Engineer: The target is HicB-like antitoxin of toxin-antitoxin system domain-containing protein: MQRIIKAEIYFDGESYCARTLDIDVFTQGKTLDEVIKNLKEAVALHLEDEVGYGLQGQSSILAMMEVAV

The starting antibody Fv, numbered sequentially along each chain, is: VH: QVQLVESGGGVVRPGRSLRLSCAASGFIINRFNMNWVRQAPGKGLEWVAYIRRGDGETYYRDSVKGRFTISRDDSKNTLYLQMNSLRTEDTAVYYCARELRFLIARDNEYYIMDVWGLGTTVTVSS VL: DIVMTQSPLSLSVTPGEPASISCRSSQSLLRKHGLYFLDWYLQKPGHSPQLLIYLNSVQRSGVPDRFSGSGSGTEYTLKISRVEAEDVGVYYCMQNLELSRTFGQGTKLEIK

Here is the predicted structure of the unmutated complex.
Amino acid sequence: MQRIIKAEIYFDGESYCARTLDIDVFTQGKTLDEVIKNLKEAVALHLEDEVGYGLQGQSSILAMMEVAV
Amino acid sequence: QVQLVESGGGVVRPGRSLRLSCAASGFIINRFNMNWVRQAPGKGLEWVAYIRRGDGETYYRDSVKGRFTISRDDSKNTLYLQMNSLRTEDTAVYYCARELRFLIARDNEYYIMDVWGLGTTVTVSS
Amino acid sequence: DIVMTQSPLSLSVTPGEPASISCRSSQSLLRKHGLYFLDWYLQKPGHSPQLLIYLNSVQRSGVPDRFSGSGSGTEYTLKISRVEAEDVGVYYCMQNLELSRTFGQGTKLEIK
């Protein structure tokens, strides 16, 4: 069974920002592609530090982005 | 479950020494920056000392430099604060705190004190 | 050292009403990428501090949406949109720009 990490992505006026909702991760990037890449790296680092995590093989990120219309 | 438990506090006279311990469980202590933060009775929070993950480089507030030593024992997963030449102004509850690392960008990191212990009380009085 | 000054030092609030706590730094806490290196903590009576907000405006996971942080330059604000009984305690801002972290004096929040 795959662990799903929920995240919010938003633009703060200068950068794209990403924060996770159920764990403590925050990152940012100049472009949407960059922030997604940084989020993947930051989540992977966080999960490596959890005791017992090495028993799961896969995790994925489900991200939501608020876009003004 | 990630936990930090401090011990070693007590009542001592000025000029004496105490060693505080902070036992870590649920994580490997040398993978995280660790801090001591204190709170004098009825007062606010005051950062005391820091030890860096991995290489163990240390930093201290000026008022304790030369008197206090932060260290860790990786085999016991335990943080220490050796307090020498204690003064009445060192009277406080002492907390240990773990820092969680964020990669804000490839060239930028941020650290938060995400887990705190319950504290151990040090009283320095005549 | 960066001096952090909070106001008010004490605040008494009717349940359900908003609360606002100010924090001023002796220098800008701005770092790269437009981020302000300021954190907010709550210390409930008889407990150790707990982190609420980091990087000025980012809620820690599990913190209710009624808590928000904002500000820029040298002035920062923690807002609680509707105060609840569980929010009682002392709130601290902390600059996280320098390794020698410094805290504000604290703001005690009480329920009327």

Analyst: All structures and outcomes here are computed predictions, and none has been tested experimentally.

Engineer: The first round is heavy-chain R101Q + light-chain S61E. How does it fare?

Analyst: It is predicted to bind worse. Heavy-chain R101 rests on target L45, while light-chain S61 touches target D22 and I23 and hydrogen-bonds to D24. The variant has no reliable placement. Glutamate may be repelled by those aspartates, but either replacement could be responsible.

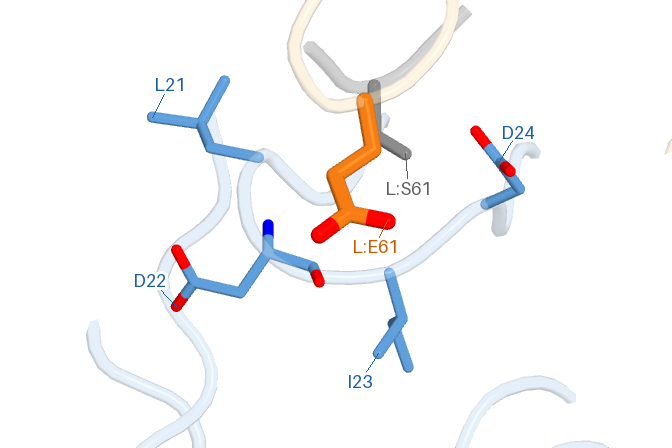
Light-chain S61E near target D22, I23 and D24, with the old side chain gray, the new one orange and target residues blue. Each close-up shows one of several predicted models, with close polar atoms joined by dashes; a bond that most other predictions lack is treated as absent in the text.

Engineer: What about heavy-chain F102R + light-chain V58M?

Analyst: That is a predicted loss. Heavy-chain F102 lies against target D24 and V25, and light-chain V58 against target R19 and F26. Two flexible side chains may fit this surface less well, but the new pose is too uncertain to tell.

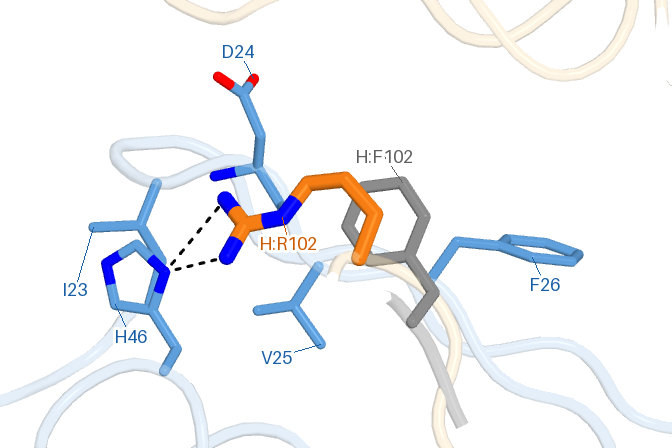
Heavy-chain F102R near target D24, V25 and F26.

Engineer: And heavy-chain R106P?

Analyst: It is predicted to improve binding and becomes the current lead. The arginine, in CDR-H3, sits near the positive charge of target K37, whereas proline only grazes target N38 and E41. Relief of repulsion is a plausible reason, and proline may also restrain the loop. Its neighbours shift: heavy-chain F102 and I104 gain packing on target F26, while heavy-chain L100 and F102 leave target D24.

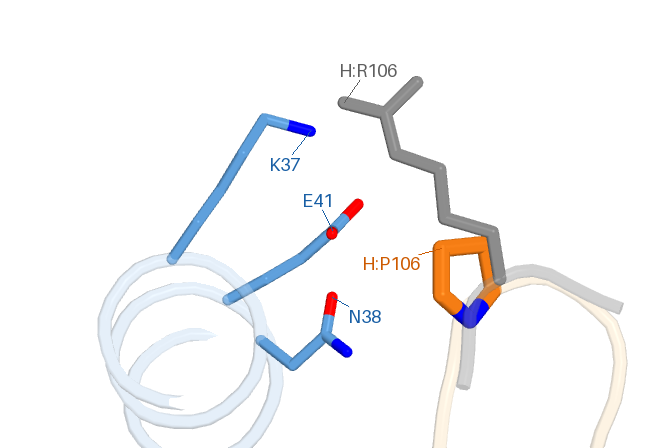
Heavy-chain R106P near target K37, N38 and E41.

Engineer: With that proline carried forward, what does light-chain L35H do?

Analyst: It is computed to be unfavorable. Leucine covers both target F26 and Q28. Histidine stays against Q28 and hydrogen-bonds to it, but gives up F26. The polar bond apparently does not make up for a nonpolar side chain beside that ring.

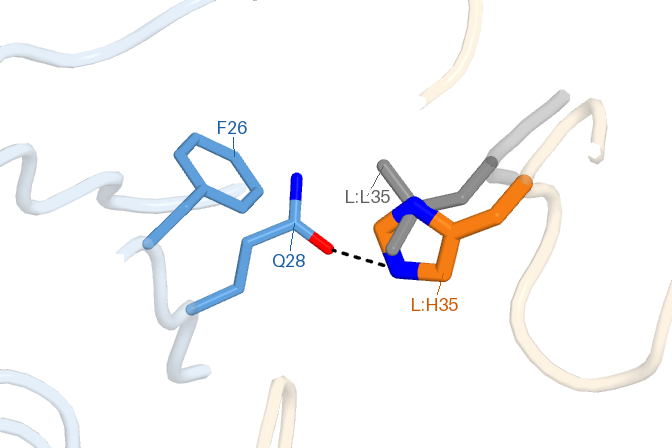
Light-chain L35H near target F26 and Q28.

Engineer: How does heavy-chain L103Y + light-chain V58I compare?

Analyst: The pair is predicted to impair binding. Heavy-chain L103 makes a hydrophobic contact with target L45, while tyrosine skims several residues without settling on any. Light-chain I58 keeps valine's contact with target F26 but loses R19, and light-chain Y54 also comes off target F26. Poorer packing is a likely cause, though it cannot be assigned to one replacement.

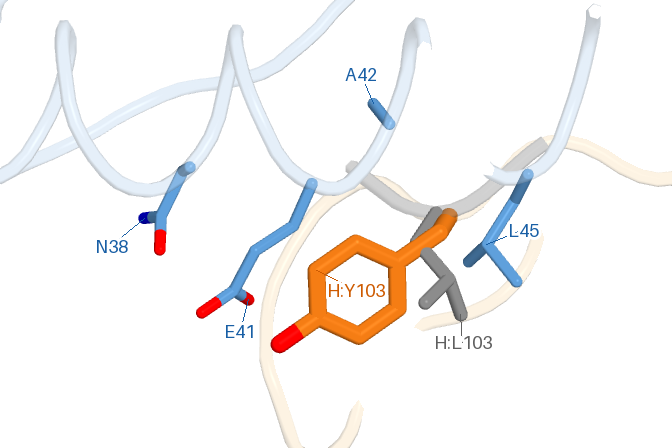
Heavy-chain L103Y near target N38, E41, A42 and L45.

Engineer: What happens with heavy-chain G26V?

Analyst: Predicted binding is about the same, so the current lead stays. Glycine and valine at this CDR-H1 position both merely brush target V51, leaving the added side chain little to do.

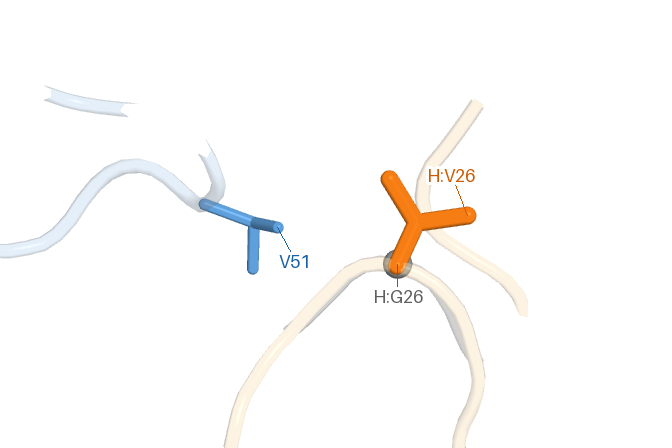
Heavy-chain G26V near target V51.

Engineer: And heavy-chain F32K + light-chain L35H?

Analyst: A large predicted loss. Heavy-chain F32 leans on target D49, and lysine replaces that packing with a salt bridge. Light-chain H35 hydrogen-bonds to target Q28 and this time keeps both of leucine's packing partners. These contacts do not explain the result. Since histidine alone costs less, lysine probably adds to the damage, perhaps because pairing the charges means stripping water from them.

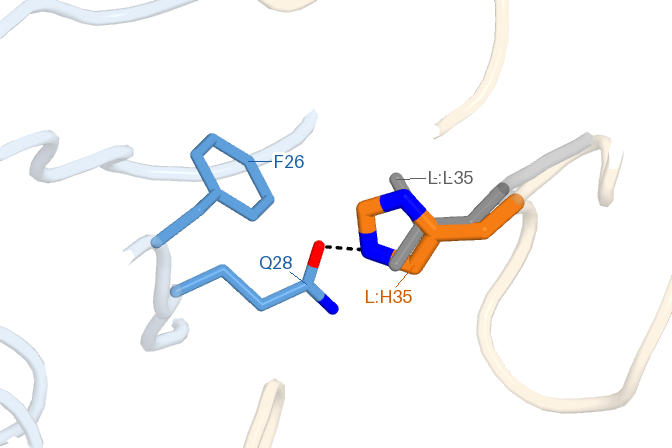
Light-chain L35H beside target F26 and Q28.

Engineer: Next is heavy-chain G26A + F102P. What is the outcome?

Analyst: It is predicted to bind far worse. In the current lead, heavy-chain G26 hardly reaches target V51, while heavy-chain F102 sits on target F26. The variant cannot be placed with confidence. Proline removes a backbone hydrogen-bond donor and could distort CDR-H3, but its effect is not isolated.

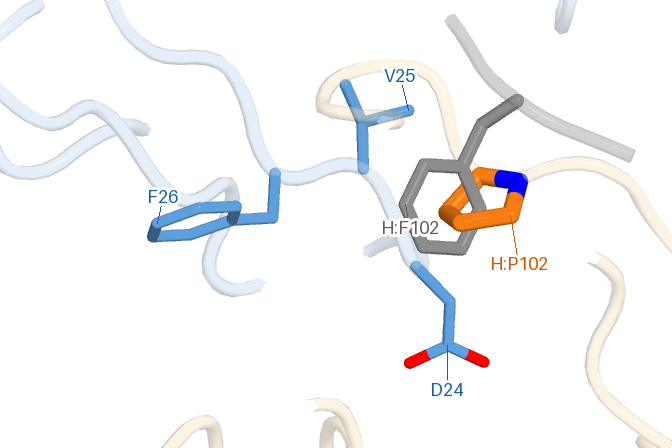
Heavy-chain F102P, laid onto the earlier design's pose, near target D24, V25 and F26.

Engineer: What about light-chain L55G + S61F?

Analyst: That is computed to be strongly unfavorable. Light-chain L55 helps enclose target F26, and light-chain S61 hydrogen-bonds to target D24. Glycine removes a packing side chain, and phenylalanine swaps a small hydroxyl-bearing one for a bulky ring. Either could undermine CDR-L2, though no dependable pose emerges to show how.

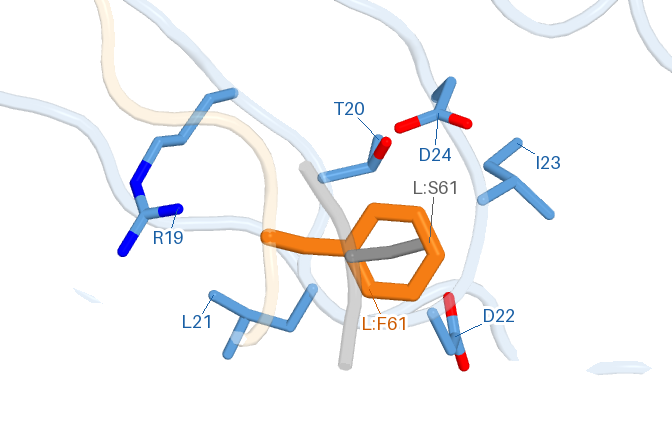
Light-chain S61F near target R19, D22, I23 and D24.

Engineer: How does heavy-chain F102Y fare?

Analyst: It is predicted to impair binding greatly. Phenylalanine's packing on target F26 gives way to glancing contact with D24 and F26, and heavy-chain I104 loses its packing on target T27 and Q28. Tyrosine adds only a hydroxyl, which suggests that lengthening this rigid ring unsettles the loop along the target strand.

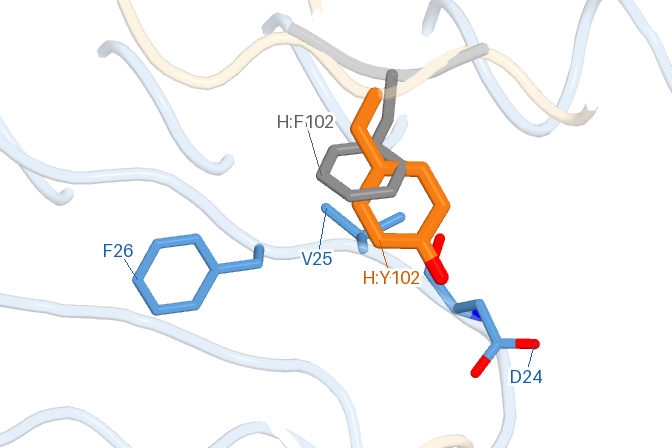
Heavy-chain F102Y near target D24, V25 and F26.

Engineer: And heavy-chain G26F + I104Q?

Analyst: The predicted loss is large. Heavy-chain G26 is peripheral, but heavy-chain I104 lies across target F26, T27 and Q28 and pairs its backbone with that of Q28. Making this central residue polar is a plausible cause. With the new pose unresolved, however, the added phenylalanine cannot be ruled out.

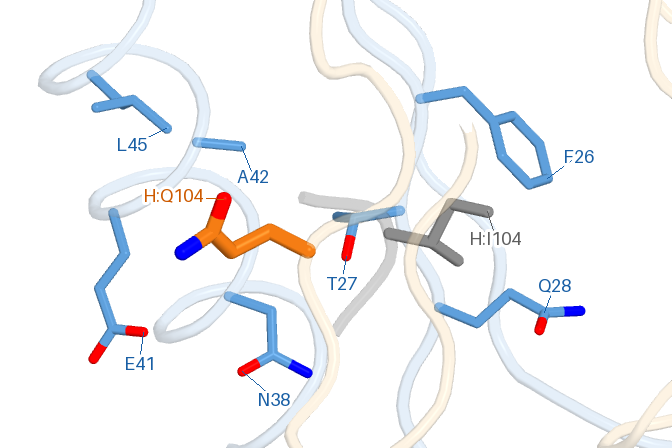
Heavy-chain I104Q near target F26, T27, Q28 and A42.

Engineer: What does heavy-chain G26V + F102S give?

Analyst: A predicted gain, and both replacements enter the current lead. Heavy-chain V26 now packs against target V51. Heavy-chain S102 trades ring packing on target F26 for a backbone-to-backbone hydrogen bond with it, and heavy-chain I104 forms another. Some packing is lost, including heavy-chain F32 on target D49 and heavy-chain L103 on target L45. Valine alone makes little difference, so serine may be letting the loop pair with the strand, although the two replacements could cooperate.

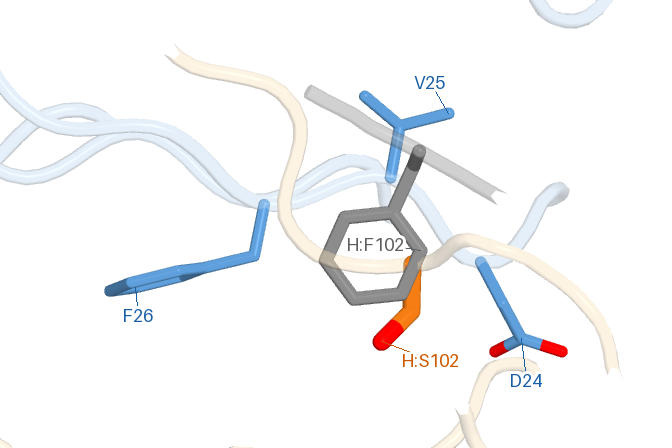
Heavy-chain F102S near target D24, V25 and F26.

Engineer: From there, what about heavy-chain S102Q + L103R?

Analyst: It is predicted to bind better and becomes the current lead. In place of serine's backbone pairing, heavy-chain Q102 hydrogen-bonds to the backbone of target D24 and F26. Heavy-chain L103 touches target F26, whereas arginine lies on target L45. Heavy-chain F32 regains target D49, and heavy-chain I104 exchanges hydrogen bonds to target F26 and T27 for packing. An amide suits an exposed backbone, and arginine may suit the acidic helix around L45, but their contributions cannot be separated.

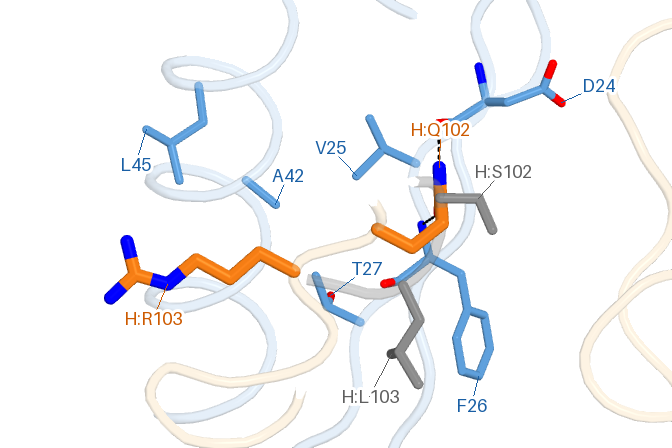
Heavy-chain S102Q + L103R near target D24, F26 and L45.

Engineer: What does heavy-chain E57D do?

Analyst: It is computed to be roughly neutral and is not kept. Neither acid at this CDR-H2 position holds a steady contact with the target. Elsewhere, heavy-chain V26 settles against target V51 and heavy-chain D114 approaches the like-charged target D24, with no clear net effect.

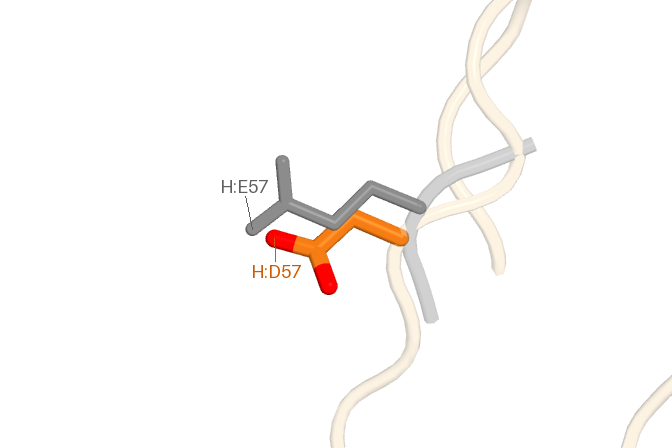
Heavy-chain E57D, with no target residue close enough to be drawn.

Engineer: And heavy-chain V26G + N30R?

Analyst: Predicted binding is essentially unchanged, and the current lead stands. Heavy-chain V26 only skims target V51 in that lead, as does glycine. Neither asparagine nor arginine at heavy-chain position 30 engages the target consistently.

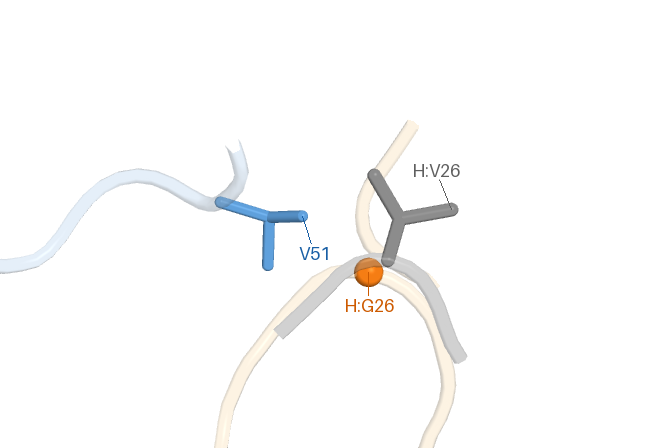
Heavy-chain V26G near target V51.

Engineer: Which design ranks highest overall?

Analyst: The one carrying heavy-chain G26V + F102Q + L103R + R106P relative to the start. It is predicted to bind far better, with a confidently modelled interface. Its sequence is: VH: QVQLVESGGGVVRPGRSLRLSCAASVFIINRFNMNWVRQAPGKGLEWVAYIRRGDGETYYRDSVKGRFTISRDDSKNTLYLQMNSLRTEDTAVYYCARELRQRIAPDNEYYIMDVWGLGTTVTVSS VL: DIVMTQSPLSLSVTPGEPASISCRSSQSLLRKHGLYFLDWYLQKPGHSPQLLIYLNSVQRSGVPDRFSGSGSGTEYTLKISRVEAEDVGVYYCMQNLELSRTFGQGTKLEIK

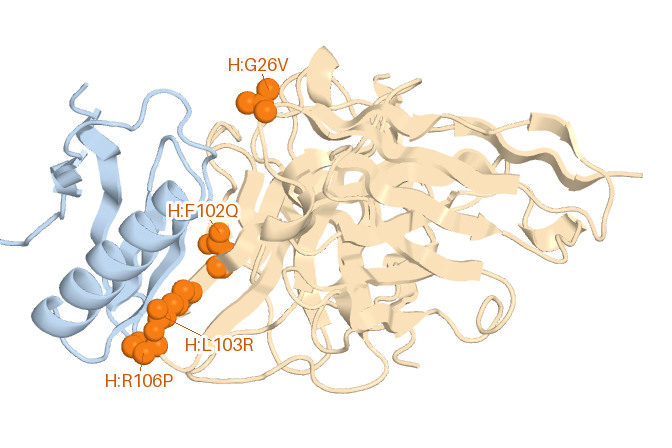
The whole final complex, with the target pale blue, the binder pale orange and side chains that differ from the start as orange spheres.

Engineer: What does this target want from a binder?

Analyst: The predictions favor hydrophobic cover around target F26, supplied by heavy-chain I104 and light-chain L35, Y54, L55 and V58. Next to it, target D24 takes polar partners: a salt bridge from light-chain R60 and hydrogen bonds from the small light-chain S61. Along the target helix, heavy-chain R103, L100 and F32 pack against L45, H46 and D49 respectively, and heavy-chain R31 adds a salt bridge to target D49.

In heavy-chain CDR-H3, they favor glutamine at 102 to bond with the target backbone, together with arginine at 103, and proline over arginine at 106, near target K37. They disfavor tyrosine at heavy-chain 102 and histidine at light-chain 35. Paired replacements give less certain warnings against lysine at heavy-chain 32, arginine or proline at 102, tyrosine at 103 and glutamine at 104, and against glycine at light-chain 55 or an acidic or bulky residue at light-chain 61.